User: The target is a Swt1-like HEPN domain-containing protein from Actinomycetes, and the binder is a 69-residue minibinder.

Target: MSETERDLQAFLFRAMATNRHLGIDVAAGAVTIEGRSSIEQFSEEARTQAESMGRVYELLYCLENSIRELVEATLREAFGVDKWWTNGVDLAIRKIAEKRQVDDHKARWHGPRGESLLAYVDFPQYGDIIVGQWQHFEPLLGDQAWVNYYFEELNRTRRALAHTGTLTDADVERMEIRVRDWLRVVG

Starting design: MSEFERNFERAKERIEELDPDSPKRRLAERKVRAQEAYREETGDEDDPELQEDYAELVDDLDRFLDSAR

Backbone model:
């Protein structure tokens, strides 16, 4: 999958989760909101898949935020609030994230404000940041092999979401287990 | 050959000499992946800070391998 397709997939998943929270269903059609039967015009199979994708996206969103929070908090403690980004994150990763942030602001008149630079780091790169600073993460995470395994499994799940568009109840259950495992380790 | 390409090839050569299971090899591979990602995202092979970062990685690997002999 091209980077553009991955970016579009991530955007669509975030938009879907945001609109569900607000009670708006943008996939339902031009004007129907709340209580109208426009989503019922789609097949039962499509609606069932949308529910599973939505649930997995909710779990992934929460998990990604939890990982981001752990990474930022750990780096801030290790390097201080002024130097955590420059001392805690590899230069190449920093430049990618910084460029994405600048590009995001150019594409919108009122781009997001107050966003952490970690929001512009790809999910696989959080694993790289953790391993690159393992001495600071070891007290919290314990076992680098487990962390490598955990991120490999999460990336496999993300690729399945991006490529297939088909999810089963087993996929949802696996994602719930991944969240539980993370919270057990860090919580 | 550009400085980026020289550093990239040299880093790959040194990484292959490291123990496949070592933390140092994993870290070096991750730094190389990050530099590759930057080039793929931006098309930029001439960033002077990244060139120096690459050279420092190669120097670190050279020192490590010399001391391990």
């Amino acid at each position: 999958m091209s980077e553009t397709e991955r970016d579009l997939q991530a955007f669509l998943f975030r938009a879907m989760a945001t609109n569900r929270h607000l009670g708006i269903d943008v996939a339902a059609g031009a004007v129907t909101i709340e209580g109208r039967s426009s989503i019922e015009q789609f097949s039962e199979e499509a609606r069932t898949q949308a529910e599973s994708m939505g649930r997995v996206y909710e779990l992934l969103y929460c998990l990604e935020n939890s990982i981001r929070e752990l990474v930022e908090a750990t780096l801030r403690e290790a390097f201080g609030v002024d130097k955590w980004w420059t001392n805690g994150v590899d230069l190449a990763i920093r430049k990618i994230a910084e460029k994405r942030q600048v590009d995001d602001h150019k594409a919108r008149w009122h781009g997001p404000r107050g966003e952490s630079l970690l929001a512009y780091v790809d999910f696989p790169q959080y694993g790289d940041i953790i391993v690159g600073q393992w001495q600071h993460f070891e007290p919290l995470l314990g076992d680098q092999a487990w962390v490598n395994y955990y991120f490999e499994e999460l990336n496999r799940t993300r690729r399945a979401l991006a490529h297939t568009g088909t999810l089963t109840d087993a996929d949802v259950e696996r994602m719930e287990i991944r969240v539980r495992d993370w919270l057990r380790v860090v919580g | 050959m550009s400085e980026f390409e020289r550093n990239f090839e040299r880093a790959k050569e040194r990484i292959e000499e490291l123990d496949p299971d070592s933390p140092k090899r994993r870290l070096a591979e991750r730094k190389v992946r990050a530099q590759e990602a930057y080039r793929e995202e931006t098309g930029d092979e001439d960033d002077p800070e990244l060139q120096e970062d690459y050279a420092e990685l190669v120097d670190d690997l050279d020192r490590f391998l010399d001391s391990a002999r």

How does the binder sit?

Expert: Every structure and outcome here is a computed prediction, with no binding measurements behind it. Along the binder's second helix, R30 rests against target D128, A34 against I93, Y38 against K95 and I96, and T42 against K99. Binder K31, R33 and E41 form salt bridges with target D90, D128 and R100, respectively. Binder D47, in a loop, and E49, on the third helix, pair with target K95, while binder L50 lies against target L91, A92 and K95.

User: What does R33N+E41W do?

Expert: Predicted binding is reduced. The binder gives up its salt bridges to target D128 and R100, W41 leans on target K99 and R100, and the pose shifts. The lost charge pairs may explain this, but neither substitution is tested alone.

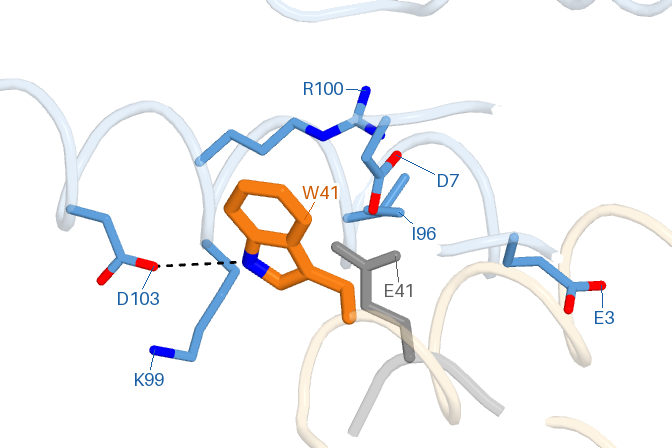
E41W near target I96, K99 and R100, with the old side chain gray, the new one orange and target residues blue. Throughout, dashed lines are the polar contacts of just the one model drawn; some don't hold up in repeat predictions, and the text doesn't count them.

User: And R33H?

Expert: Predicted binding is essentially unchanged, so the starting design remains the current lead. Histidine touches and hydrogen-bonds to target D128, which may compensate for the lost salt bridge.

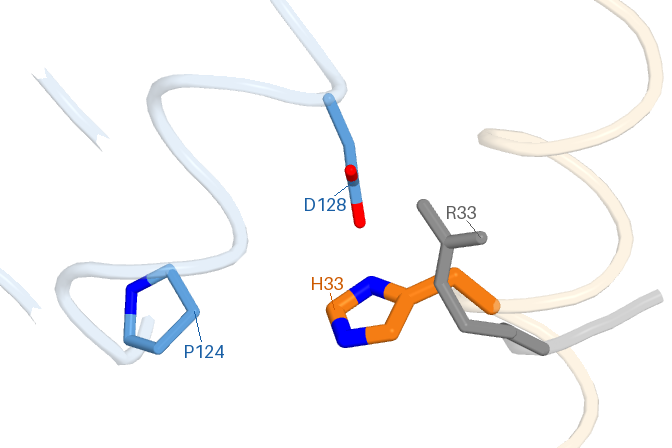
R33H beside target P124 and D128.

User: What about Y38F?

Expert: Predicted binding is improved, and this candidate becomes the current lead. Without its hydroxyl, the ring still lies against target K95 and I96, but the pose shifts. Binder D53 pairs with target K95 in place of binder D47, and binder R33 loses its bridge to target D128. A less polar ring may settle better on this patch.

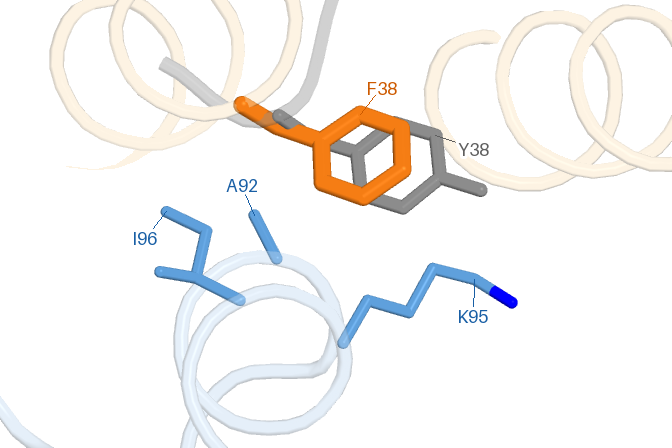
Y38F with target A92, K95 and I96.

User: How does R30Q+A37Q fare on top of that?

Expert: It improves predicted binding, and both substitutions carry forward. Binder A37 only grazes the target, whereas Q37 reaches target I96 and hydrogen-bonds to D122 and Q125. Binder Q30 stays against target D128 and V131 but lacks the arginine's salt bridge to D128 and hydrogen bond to N148, while binder R33 regains its bridge. The new Q37 contacts plausibly outweigh the losses, though the pair cannot be separated.

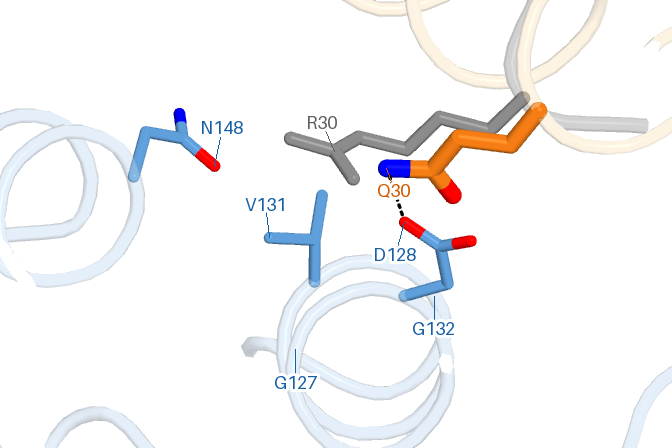
R30Q among target D128, V131 and N148.

User: What happens with I15V?

Expert: Predicted binding stays about the same, and the substitution is not kept. Neither side chain makes lasting contact with the target from this spot on the first helix.

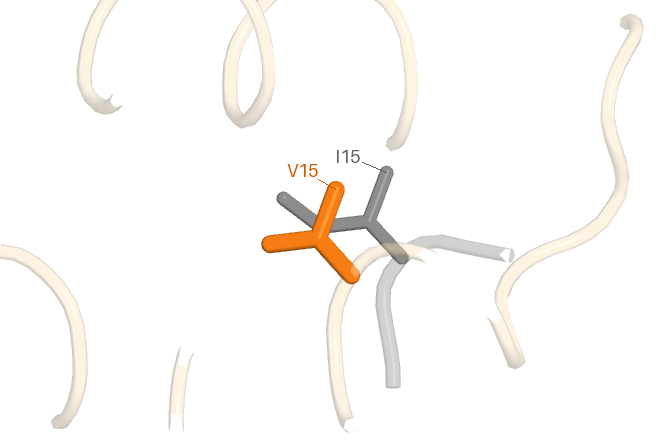
I15V, with no target residue near enough to draw.

User: And F38L?

Expert: Predicted binding is sharply reduced. Leucine keeps contact with target I96 but loses K95. The broad, flat aromatic ring probably fits this surface better than a smaller, branched side chain.

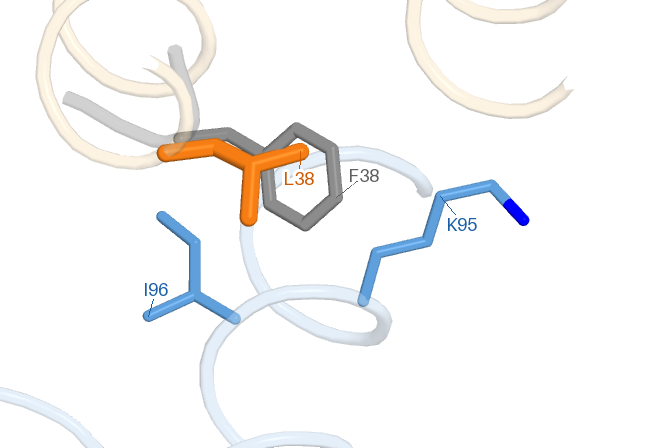
F38L next to target K95 and I96.

User: What comes of R26S+Q30R?

Expert: This candidate improves predicted binding and takes over as the current lead. Binder S26 drops the arginine's hydrogen bond to target Q144, while the restored R30 recovers its salt bridge to target D128 and hydrogen bond to N148. That recovery is the likelier cause, although S26 may contribute.

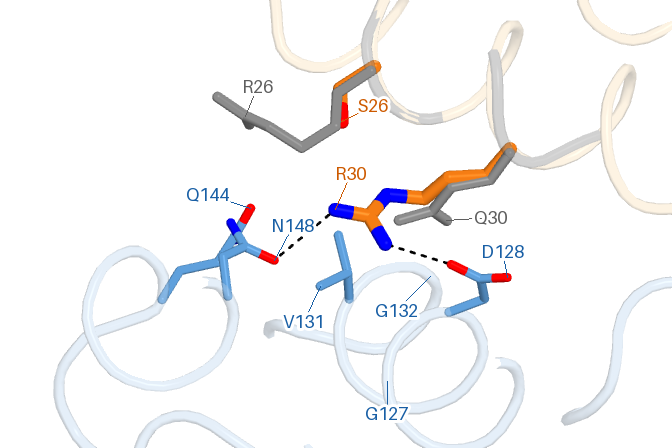
R26S+Q30R with target D128, V131, Q144 and N148.

User: How about T42S?

Expert: Predicted binding is effectively unchanged, so T42 stays. Serine lacks threonine's methyl group and only brushes target K99, suggesting that this contact matters little.

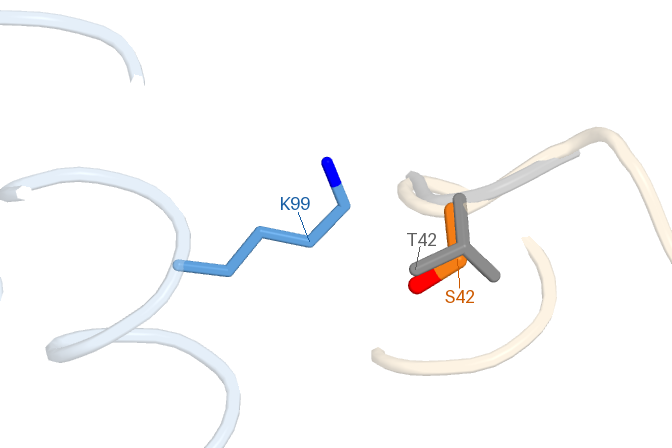
T42S beside target K99.

User: What does R30L+D53N do?

Expert: It greatly reduces predicted binding. The substitutions remove the charges that pair with target D128 and K95, which may be the cause. This candidate cannot be placed reliably on the target, so its new contacts are unknown.

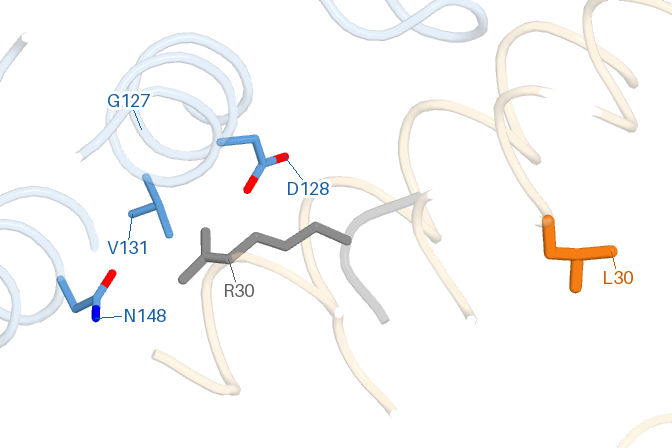
R30L laid onto the earlier design's pose, near target D128, V131 and N148.

User: And R30H+E56V?

Expert: Predicted binding is strongly reduced. Binder H30 still touches target D128 and V131, but without the salt bridge or the hydrogen bond to N148. On the third helix, E56 lies against target L91 and pairs with K95, whereas V56 hardly reaches either. Both losses could contribute.

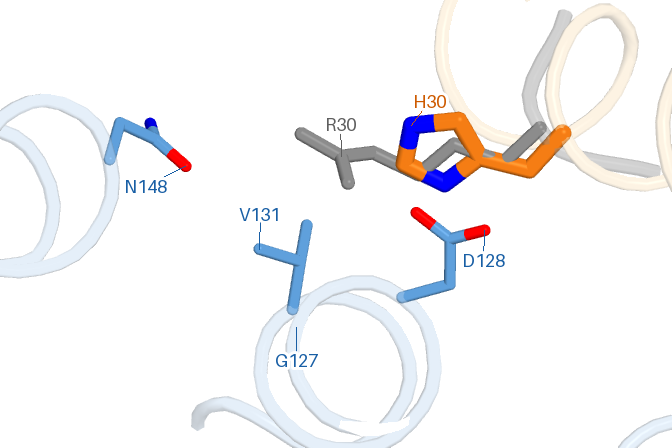
R30H facing target D128, V131 and N148.

User: What is the result of E41R+D60A?

Expert: Predicted binding is reduced. Binder R41 puts a positive charge beside target R100, turning an attraction into a likely repulsion. Binder A60 removes a negative charge near target D90 but also gives up most of the contact with L91. Any relief there seems too small to offset the costs.

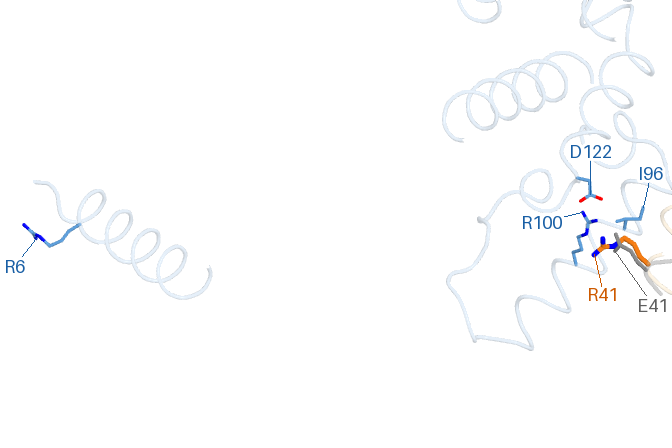
E41R near target I96, R100 and D122.

User: What about R30S alone?

Expert: That reduces predicted binding. Serine hydrogen-bonds to target D128, but it has no charge and no longer reaches V131 or N148. This isolates the value of binder R30, which probably comes from both its length and its charge.

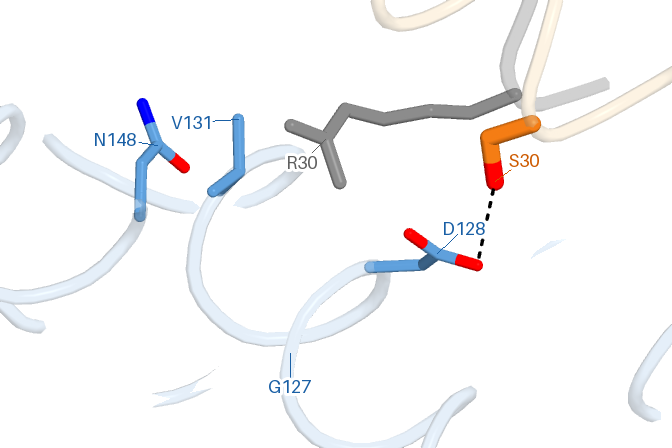
R30S with target D128, V131 and N148.

User: How does L27D+K31Y fare?

Expert: There is a large reduction in predicted binding. Binder D27 loses leucine's hydrophobic contact with target V131, and Y31 touches target D90 without lysine's salt bridge. Binder R30 also turns from target D128 and N148 to D90, so the damage may extend beyond the substituted positions.

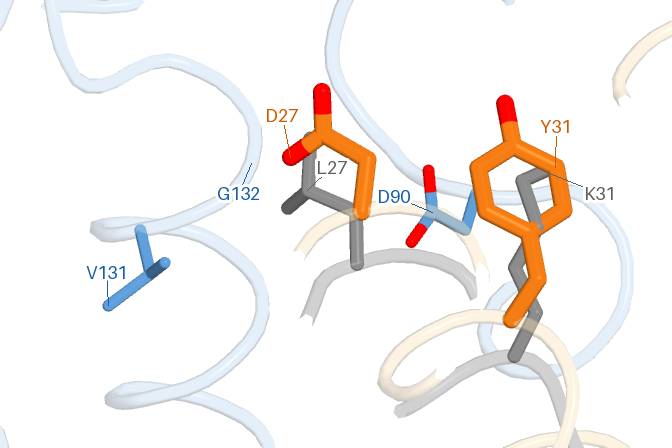
L27D+K31Y near target D90, V131 and G132.

User: And F38L+E40I?

Expert: Predicted binding is greatly reduced. Here binder L38 touches both target K95 and I96, and position 40 has no lasting target contact before or after, so the contacts do not explain the drop. Together with F38L alone, it suggests that ring shape matters beyond simply reaching those residues.

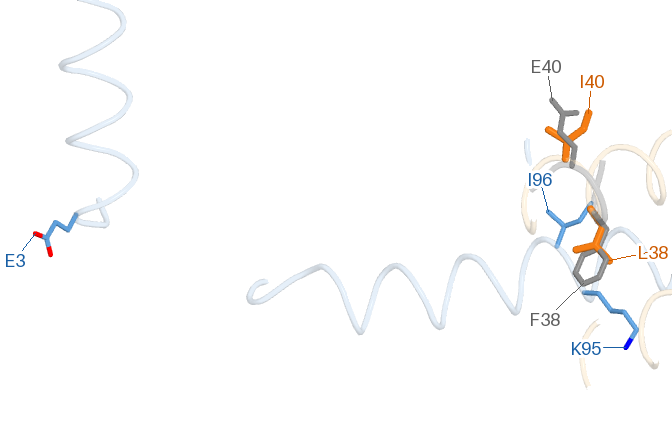
F38L+E40I with target E3, K95 and I96.

User: What happens with E41R+D53F?

Expert: This candidate sharply reduces predicted binding. The binder adopts a different pose, with R41 against target C62 and F53 against target R180, L183 and R184. Losing the bridges from these positions to target R100 and K95 may undermine the original placement.

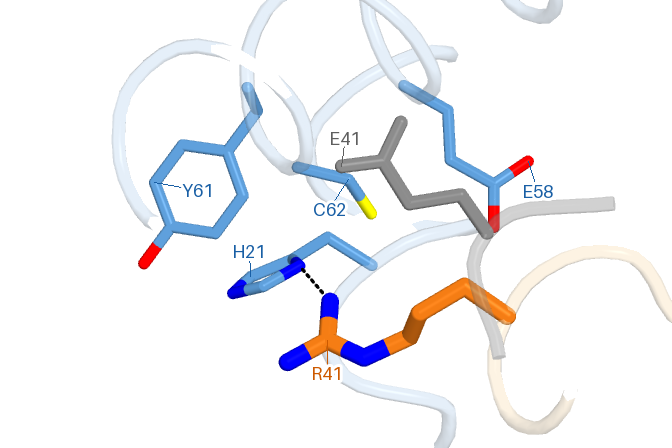
E41R near target H21, E58, Y61 and C62, with the old binder laid onto the new pose.

User: How about A34L+L57Y?

Expert: Predicted binding is heavily reduced. Binder L34 presses against target D90, I93 and Q125, which alanine only skims, while Y57 keeps leucine's contacts with target L91, A92 and K95. The contacts show no clear cause, though either larger side chain might crowd the interface.

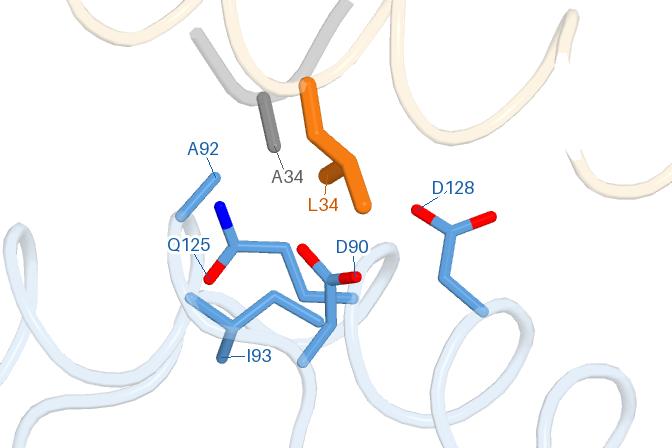
A34L among target D90, A92, I93 and Q125.

User: What does R30N+Q37E do?

Expert: It reduces predicted binding. Binder N30 retains only a touch on target D128. Binder E37 gains a salt bridge to target R100, but places a negative charge beside D122, where glutamine makes a hydrogen bond. Either substitution could be responsible.

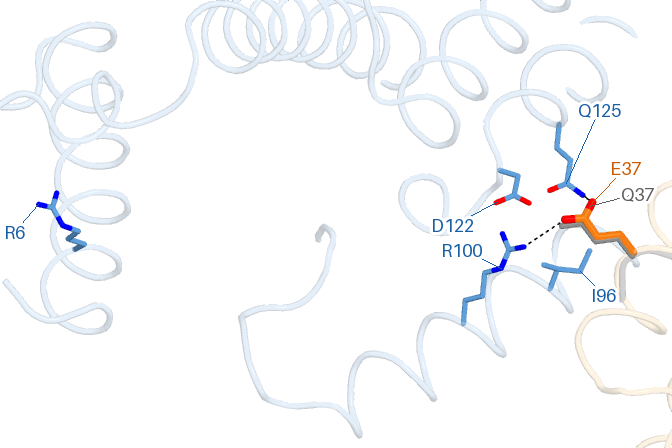
Q37E with target I96, R100, D122 and Q125.

User: And D53E?

Expert: Predicted binding is about unchanged, and D53 stays. The longer glutamate still pairs with target K95, so charge may matter more than length here.

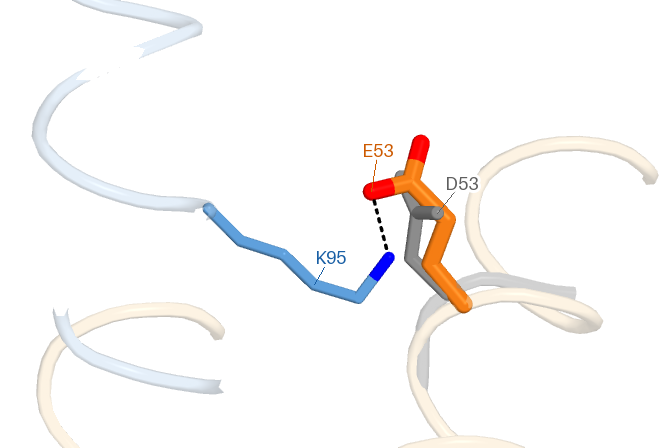
D53E beside target K95.

User: Which design comes out best overall?

Expert: The one carrying R26S+A37Q+Y38F, with its original R30 restored. Its predicted binding is greatly improved over the start, and its interface is modelled with confidence.

Final design: MSEFERNFERAKERIEELDPDSPKRSLAERKVRAQEQFREETGDEDDPELQEDYAELVDDLDRFLDSAR

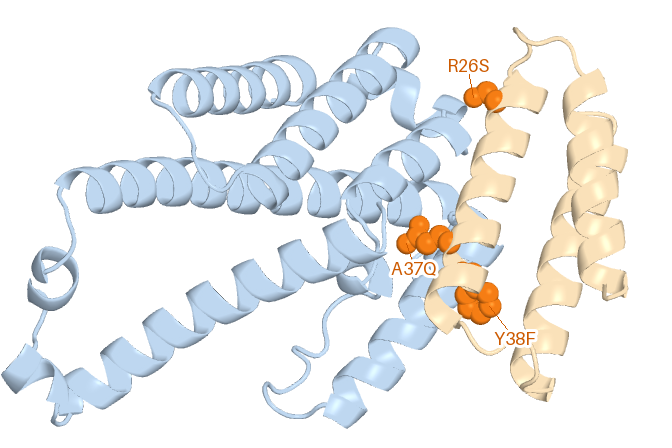
The final complex, with the target pale blue, the binder pale orange and the side chains of R26S+A37Q+Y38F as orange spheres.

User: What does this target want from a binder?

Expert: The predictions most clearly favor phenylalanine at binder position 38, against target K95 and I96, and arginine at 30, reaching target D128, V131 and N148. Single substitutions support both.

Evidence from paired substitutions is less certain. On the binder's second helix, it favors glutamine at 37 for target D122 and Q125, a hydrophobic residue at 27 for target V131, a positive charge at 31 for target D90, and a negative charge at 41 for target R100. On the third helix, it favors acidic residues at 53 and 56 around target K95, with leucine at 57 against target L91 and A92.

Conservative changes at binder positions 15, 42 and 53 appear tolerated. The predictions argue against leucine at 38, shorter side chains at 30, a positive charge at 41, and enlarging 34 and 57 together.